Biochemist: The starting design is a nanobody against a Pseudomonas LysR family transcriptional regulator.

Target sequence: MKLDEELFTEIDLNALFILLVVYRERGVTRAAQRLNIKQPAVSNTLAKLRIHFQDPLFIRHARGLTPTPKANEIMQGLTPALMKIQEVLRP

Starting nanobody: QVQLVESGGGSVQAGGSLRLSCAASGQTSSIFNFGWFRQAPGKEREGVAALLIRRGSTYYADSVKGRFTVSLDNAKNTVYLQMNSLKPEDTALYYCAALVLNSRGSGSLGSSLYWGQGTQVTVSA

Structure prediction before any mutation:
Amino acid sequence: MKLDEELFTEIDLNALFILLVVYRERGVTRAAQRLNIKQPAVSNTLAKLRIHFQDPLFIRHARGLTPTPKANEIMQGLTPALMKIQEVLRP
Amino acid sequence: QVQLVESGGGSVQAGGSLRLSCAASGQTSSIFNFGWFRQAPGKEREGVAALLIRRGSTYYADSVKGRFTVSLDNAKNTVYLQMNSLKPEDTALYYCAALVLNSRGSGSLGSSLYWGQGTQVTVSA
């Protein structure tokens, strides 16, 4: 199995976890509150990921954030991967 | 550390053109992506264009595709945003962003995001 190590030097795994929380909360402010981190940290993480994935990831309207089709595609792969990592992290 | 300085903003009439520059200094050899963002009054900062240096690809928001072009002069560590056929809705403060690889010897993988101070673009009807 070959890992593309450059991807992991470009994007840390915590950025992906922050992305998942934004996705579930449908909001940057709610994600920051849930993670107990400052809202600019979430916003900067999203800016980094938007450049990386070449996609807006979320579109804002009056009722909050709607994921783009690309964000949905990412979550289809990311969610089960993070669940597997969680299984490994259990004592 | 990386510093980014934008220039080239100004006022133009609709249909006009501007070229923005973003000069990078400091540890520029570790920059692997650039982005252009903009923020209009009362709105959130939005992505406009990106340049992925390692992958050799560019990205444009739908609202600017076909009108804006991003390019890089490696010798000058400067990224450009050529803005043609400007519209009043392009009026915003434009920011350059750079993704810089964290030091591999630091024990911290990933990257850091750096922003410039912004340059104002105003497009009148």
């Amino acid at each position: 199995m070959k890992l593309d190590e450059e991807l992991f030097t470009e994007i840390d795994l915590n950025a992906l976890f922050i992305l998942l929380v934004v996705y579930r909360e449908r909001g940057v402010t709610r994600a920051a509150q849930r993670l107990n981190i400052k809202q600019p940290a979430v916003s900067n993480t999203l800016a980094k990921l938007r450049i990386h994935f070449q996609d807006p990831l979320f579109i804002r309207h009056a009722r909050g954030l709607t994921p783009t089709p690309k964000a949905n595609e990412i979550m289809q792969g990311l969610t089960p991967a993070l669940m597997k990592i969680q299984e490994v992290l259990r004592p | 550390q990386v510093q980014l300085v934008e220039s080239g903003g100004g006022s133009v009439q609709a249909g006009g053109s501007l070229r923005l520059s973003c000069a990078a200094s400091g540890q520029t050899s570790s920059i692997f992506n650039f982005g252009w963002f903009r923020q209009a009054p009362g709105k959130e900062r939005e992505g406009v264009a990106a340049l992925l240096i390692r992958r050799g690809s560019t990205y444009y928001a739908d609202s600017v595709k076909g009108r804006f072009t991003v390019s890089l002069d490696n010798a000058k560590n400067t990224v450009y945003l050529q803005m043609n056929s400007l519209k009043p809705e392009d009026t915003a403060l434009y920011y350059c962003a750079a993704l810089v690889l964290n030091s591999r010897g630091s024990g911290s993988l990933g990257s850091s995001l750096y922003w410039g101070q912004g340059t104002q673009v105003t497009v009148s009807a």

How does it sit?

Structural biologist: Numbering sequentially along each chain, CDR3 lies against the target's T9, E10, N44 and K48, while CDR1 touches E10 and I51. CDR2 meets the Q54 and D55 loop and offers R54 to the acidic E6 and E10. From the framework, F37 and W115 rest on the helix bearing target A47, and E44 pairs with target R60. These structures and all effects on binding are computed, presumably reasonable guesses rather than measurements.

Biochemist: Taking that as the reference, what does F32->Y/G107->P/L109->G do?

Structural biologist: It is predicted to bind far worse. In the reference, CDR1's F32 leans on target E10, while CDR3's G107 and L109 have little or no contact. The variant has no reliable placement. Adding proline and moving a glycine could reshape CDR3, but no single replacement can be blamed.

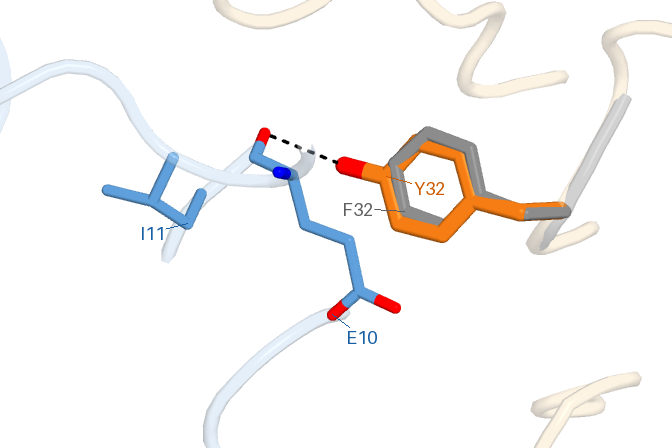
F32->Y near target E10 and I11, with the old side chain gray, the new one orange and target residues blue. Throughout, dashed lines are the polar contacts of just the one model drawn; only those that persist from model to model count as bonds in the text.

Biochemist: What about F34->W/Y59->V?

Structural biologist: The pair underperforms in silico. F34 in CDR1 only grazes target I51, whereas Y59 in CDR2 lies against target Q54 and D55. Valine may be too short to cover that loop, though the complex is too uncertain to tell.

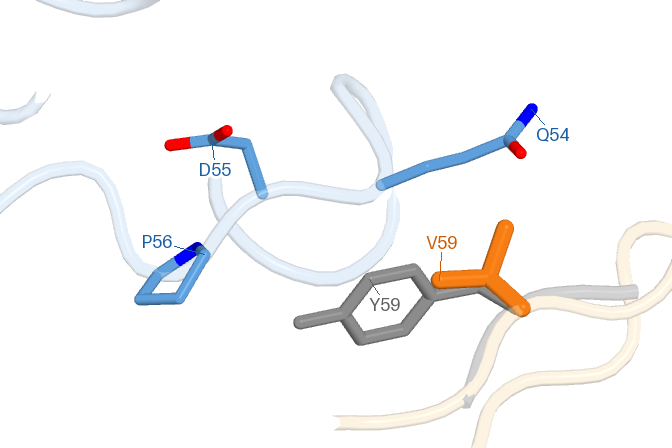
Y59->V beside target Q54, D55 and P56.

Biochemist: And L52->V/S111->T?

Structural biologist: That is predicted to impair binding. CDR2's L52 rests on target Q54, and CDR3's S111 hydrogen-bonds to the target's E10 backbone and, through its own backbone, to K48. Both new side chains branch close to the main chain and might crowd it, but no dependable pose emerges.

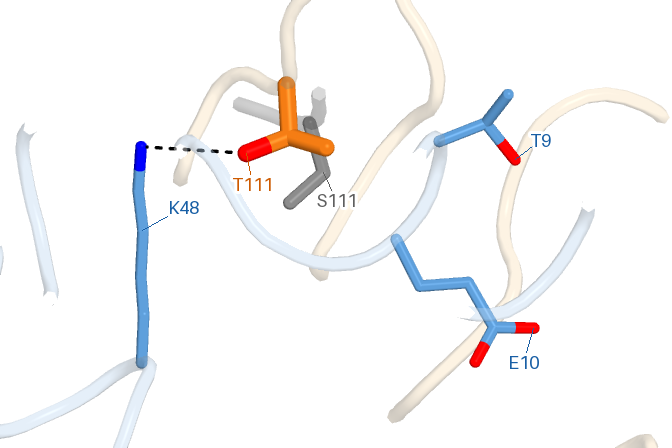
S111->T with target T9, E10 and K48.

Biochemist: How does N33->E/G110->L fare?

Structural biologist: It underperforms badly in silico. N33 in CDR1 touches target I51, and G110 in CDR3 makes a backbone-to-backbone hydrogen bond with target T9. The variant's position is unresolved. A charge beside isoleucine or bulk at a close backbone approach could each be costly.

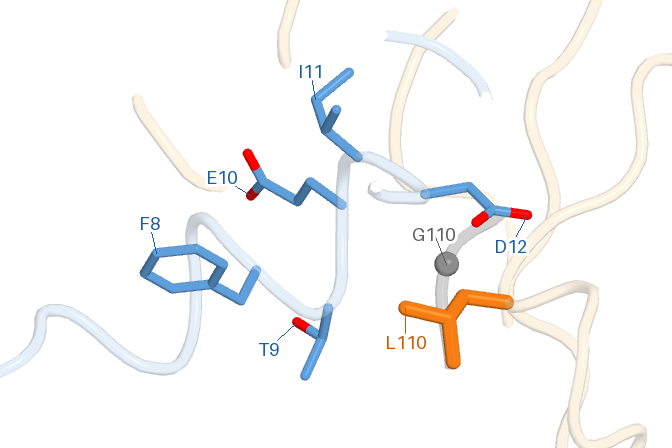
G110->L beside the target stretch from F8 to D12.

Biochemist: What happens with A50->P/A97->Y?

Structural biologist: It is predicted to bind worse. In CDR2, P50 meets target Q54 where alanine met I51, and CDR3's Y97 presses on I51, which alanine only brushed. Binder R54 and R55 gain contacts with target E6 and D4, but N33 leaves target I51, F37 leaves A47 and L52 leaves Q54. The added bulk may disturb the fit against the helix.

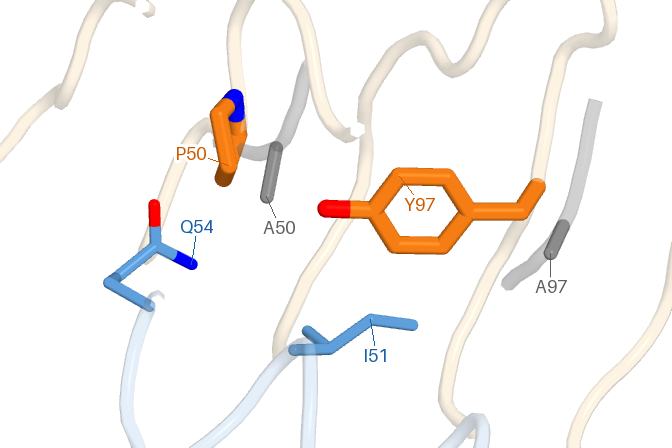
A50->P/A97->Y with target I51 and Q54.

Biochemist: What does G110->H do alone?

Structural biologist: It underperforms in silico, with no trustworthy pose. Glycine's backbone bond to target T9 may need a closeness, or a backbone shape, that histidine cannot manage.

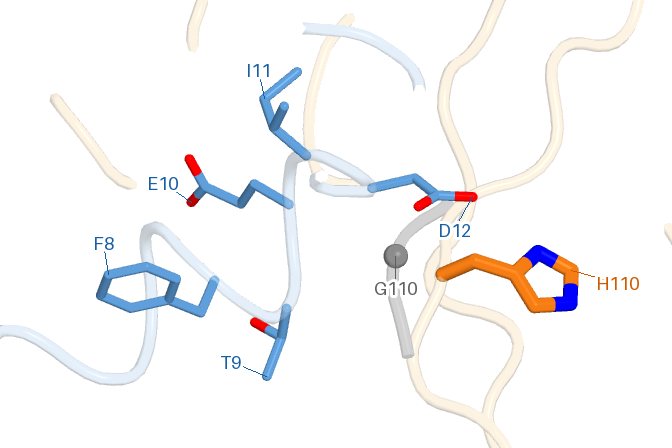
G110->H alongside target residues F8 to D12.

Biochemist: And G110->L alone?

Structural biologist: It is predicted to impair binding severely, so leucine suffices for a large loss without N33->E. Again the nanobody finds no settled position. With both polar and hydrophobic replacements faring poorly, the likely problem is having a bulky side chain beside target T9.

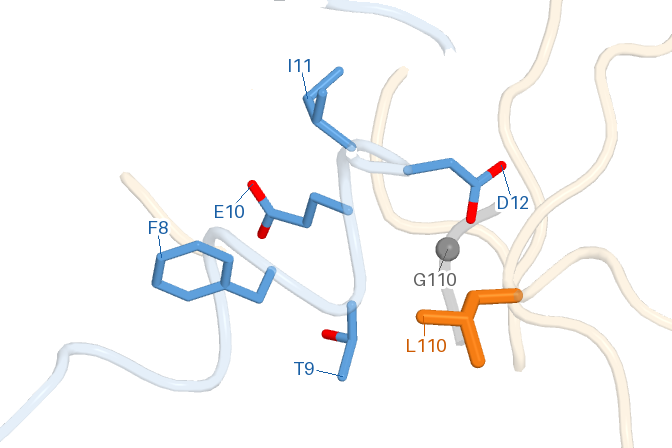
G110->L next to target F8, T9, E10, I11 and D12.

Biochemist: Next door, what about S111->Q?

Structural biologist: It is predicted to bind much worse. Serine's short hydroxyl reaches the target's E10 backbone while its main chain holds K48. Glutamine can hydrogen-bond too, but is probably too long for this spot; its pose is too doubtful to confirm that.

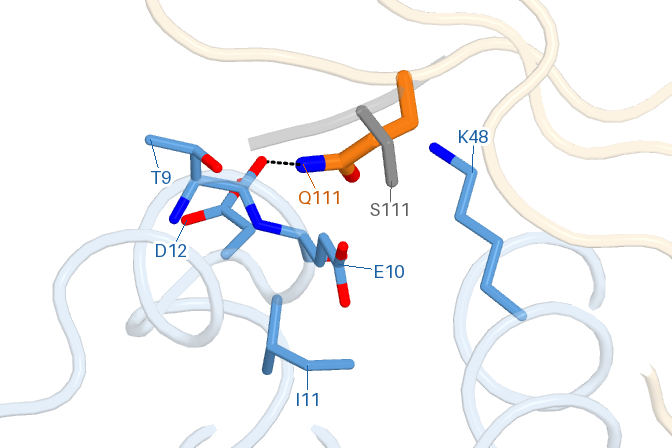
S111->Q among target T9, E10, I11, D12 and K48.

Biochemist: How does L52->F compare?

Structural biologist: Phenylalanine underperforms in silico. It rests on target Q54 as leucine does, and binder R54 gains contacts with target E6 and E10. However, the binder's N33 and A50 come off target I51, and F37 comes off A47. The ring may shift the nanobody away from that helix.

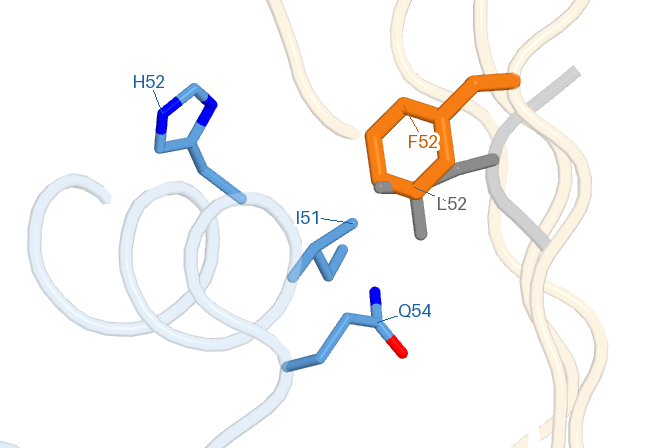
L52->F near target I51, H52 and Q54.

Biochemist: And L52->N?

Structural biologist: Asparagine is predicted to improve binding and enters the reference. It only skims target Q54, while binder A50 loses its contact with target I51 and T58 its backbone bond to Q54. The contacts don't explain the gain. Perhaps a compact polar group suits this partly polar surface better than a hydrophobic one.

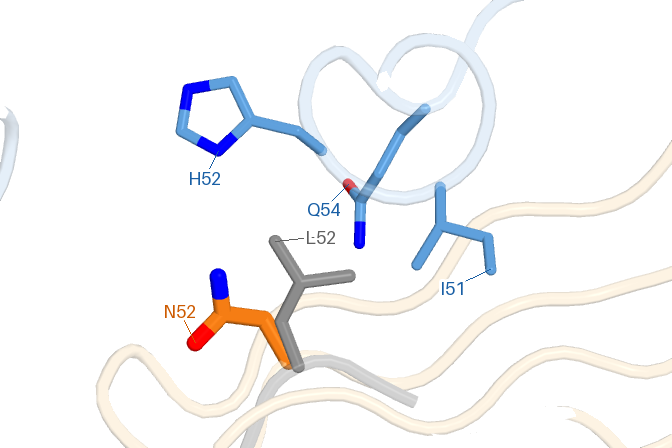
L52->N near target I51, H52 and Q54.

Biochemist: On that background, what does N33->A/S57->T do?

Structural biologist: It outperforms the reference in silico, and both replacements are carried forward. A33 has less contact with target I51 than asparagine, but binder A50 settles back onto I51. In CDR2, T57 keeps serine's side-chain and backbone hydrogen bonds to target Q54. Alanine may make room, or threonine may steady the loop; this round cannot separate them.

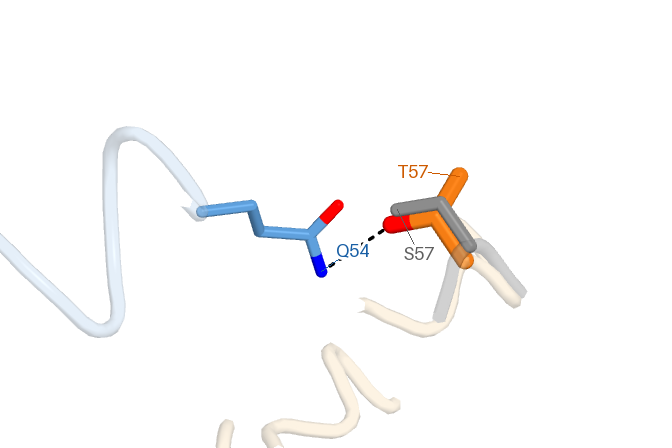
S57->T beside target Q54.

Biochemist: What about R55->E/Y59->H in CDR2?

Structural biologist: The pair is predicted to bind worse. In the reference, R55 forms a salt bridge with target E10 and Y59 spans target Q54, D55 and P56. Glutamate makes no lasting contact, and binder R54 stops packing on E10. Histidine bonds to the Q54 backbone but packs against only that residue. Either charge repulsion or reduced coverage could be responsible.

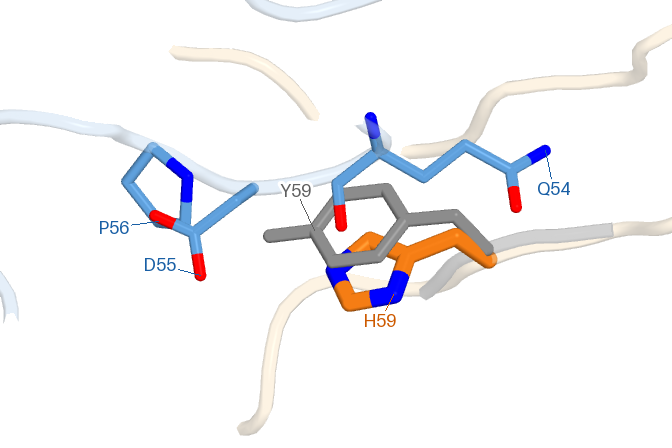
Y59->H with target Q54, D55 and P56.

Biochemist: And T58->L/Y59->F/A97->V?

Structural biologist: Together they are predicted to impair binding. L58 and V97 stay marginal to target Q54 and I51, like their predecessors. F59 keeps Q54 but lets go of D55 and P56, hinting that tyrosine's hydroxyl helps seat the ring. Binder A50 also loses target I51, and T57 its backbone bond to Q54, while L113 shifts from target N44 to A47 and K48.

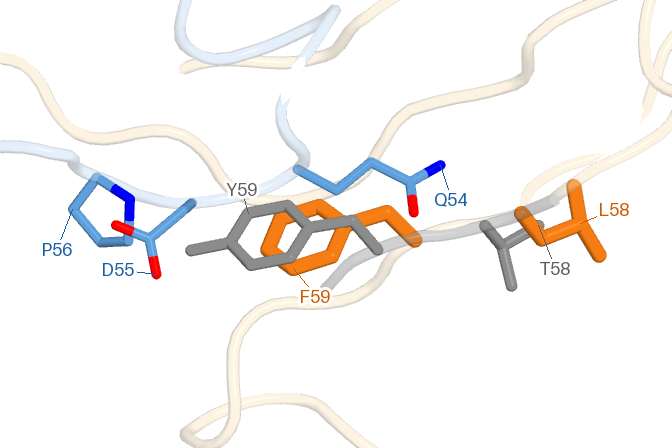
Y59->F and T58->L by target Q54, D55 and P56.

Biochemist: How does F32->L/A50->S/Y59->L turn out?

Structural biologist: It underperforms by a wide margin in silico. L32 still touches target E10. S50 trades alanine's packing on target I51 for a hydrogen bond to Q54, and L59 gains a backbone bond to Q54 but misses P56. New polar contacts, including binder R54 with target E6, apparently cannot make up for two lost aromatic rings and weaker cover over I51.

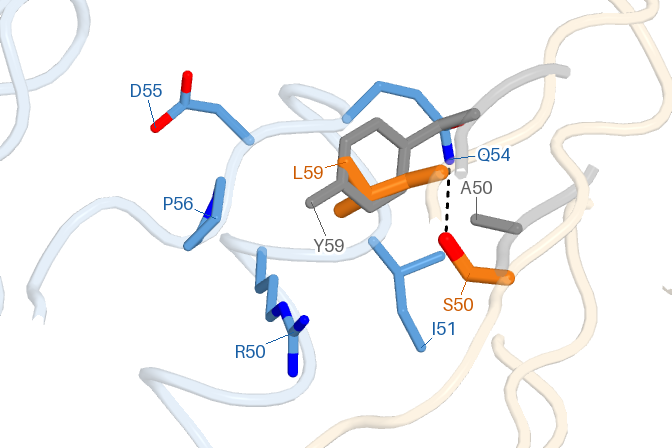
Y59->L and A50->S with target R50, I51, Q54, D55 and P56.

Biochemist: What of T57->Q/Y59->K/S111->Y?

Structural biologist: Predicted binding is far worse, and no credible arrangement appears. This alters the binder's hold on the target's Q54 loop and on E10 and K48 at once. A large ring replacing S111 is a plausible culprit, given the glutamine result, but is not isolated here.

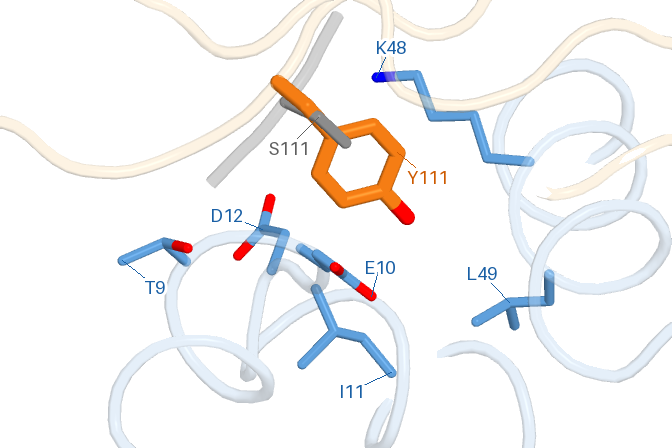
S111->Y amid target T9, E10, I11, D12, K48 and L49.

Biochemist: And F34->W by itself?

Structural biologist: It performs about the same in silico, so the reference keeps phenylalanine. Either ring hardly reaches target I51. That points toward Y59->V as the trouble in the earlier pair, although the background has since changed.

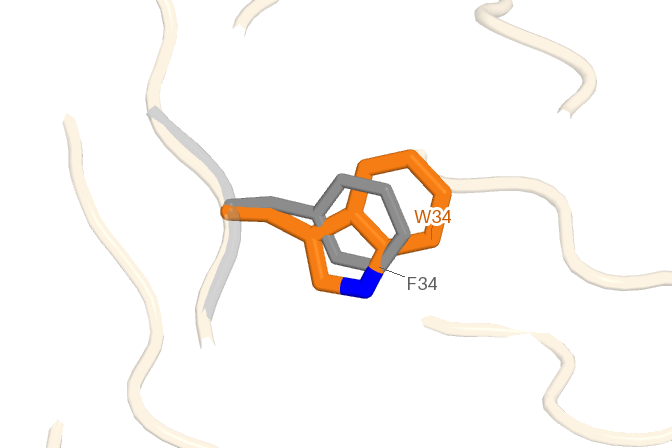
F34->W, with no target residue close enough to be drawn.

Biochemist: What does A33->N/L99->V do?

Structural biologist: It is predicted to bind worse. Asparagine regains its contact with target I51, and CDR3's V99 touches target K48 and I51 as leucine does. Yet binder R55 loses its salt bridge to target E10, and L101 comes off T9. The shorter valine may fit less snugly, or restoring asparagine may undo an earlier benefit.

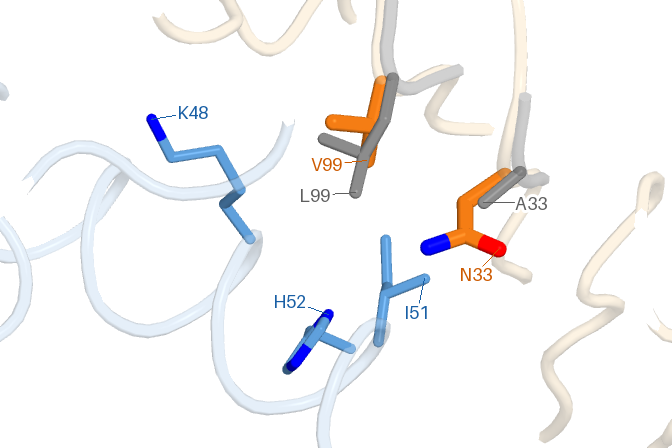
L99->V and A33->N near target K48, I51 and H52.

Biochemist: And F32->Y/L101->K/S112->T?

Structural biologist: This combination outperforms the reference in silico and replaces it. Y32 keeps phenylalanine's packing on target E10 and adds hydrogen bonds to the E10 backbone and target H52. In CDR3, K101 still lies on target T9 but exchanges leucine's E10 contact for a salt bridge with E6. T112, like serine, has no persistent contact. Binder S111 gains a backbone bond to E10, while R55 loses its bridge and R54 its packing there. Tyrosine and lysine plausibly suit this acidic patch, though neither is isolated. The first round's loss now seems more likely to come from its CDR3 changes.

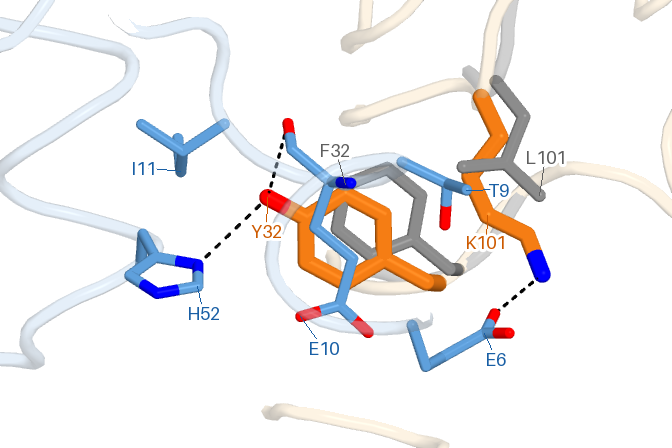
L101->K and F32->Y with target E6, T9, E10, I11 and H52.

Biochemist: Which design is best overall?

Structural biologist: That one, carrying F32->Y/N33->A/L52->N/S57->T/L101->K/S112->T. It is predicted to bind far better than the start, with a confidently modelled interface.

Final nanobody: QVQLVESGGGSVQAGGSLRLSCAASGQTSSIYAFGWFRQAPGKEREGVAALNIRRGTTYYADSVKGRFTVSLDNAKNTVYLQMNSLKPEDTALYYCAALVKNSRGSGSLGSTLYWGQGTQVTVSA

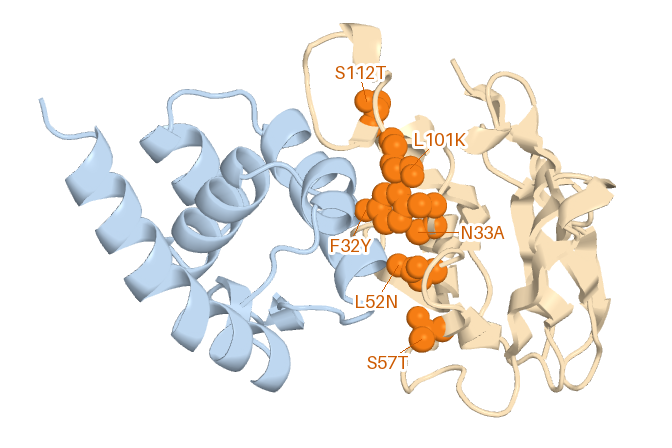
The whole final complex, with the target pale blue, the binder pale orange and side chains that differ from the start as orange spheres.

Biochemist: So what does this target want from a binder?

Structural biologist: The predictions favor a close CDR3 approach to target T9, E10 and K48, through glycine at binder position 110 and serine at 111. Around the acidic D4, E6 and E10, they favor positive charges and hydrogen-bond donors, supplied by binder R54, K101 and Y32.

The target helix from N44 to H52 takes mainly hydrophobic cover from binder F37, A50, L99, L113 and W115, and target R60 pairs with binder E44, though the framework residues and L113 are never varied. By the target's Q54 loop, the favored set is a compact polar N52, a hydroxyl at 57 and tyrosine at 59, whose replacements all underperform in silico, always alongside other changes.

Above all, the predictions argue against bulk at binder positions 110 and 111. They also disfavor phenylalanine at 52 and, less certainly, crowding at 50 and 97 or a negative charge at 55.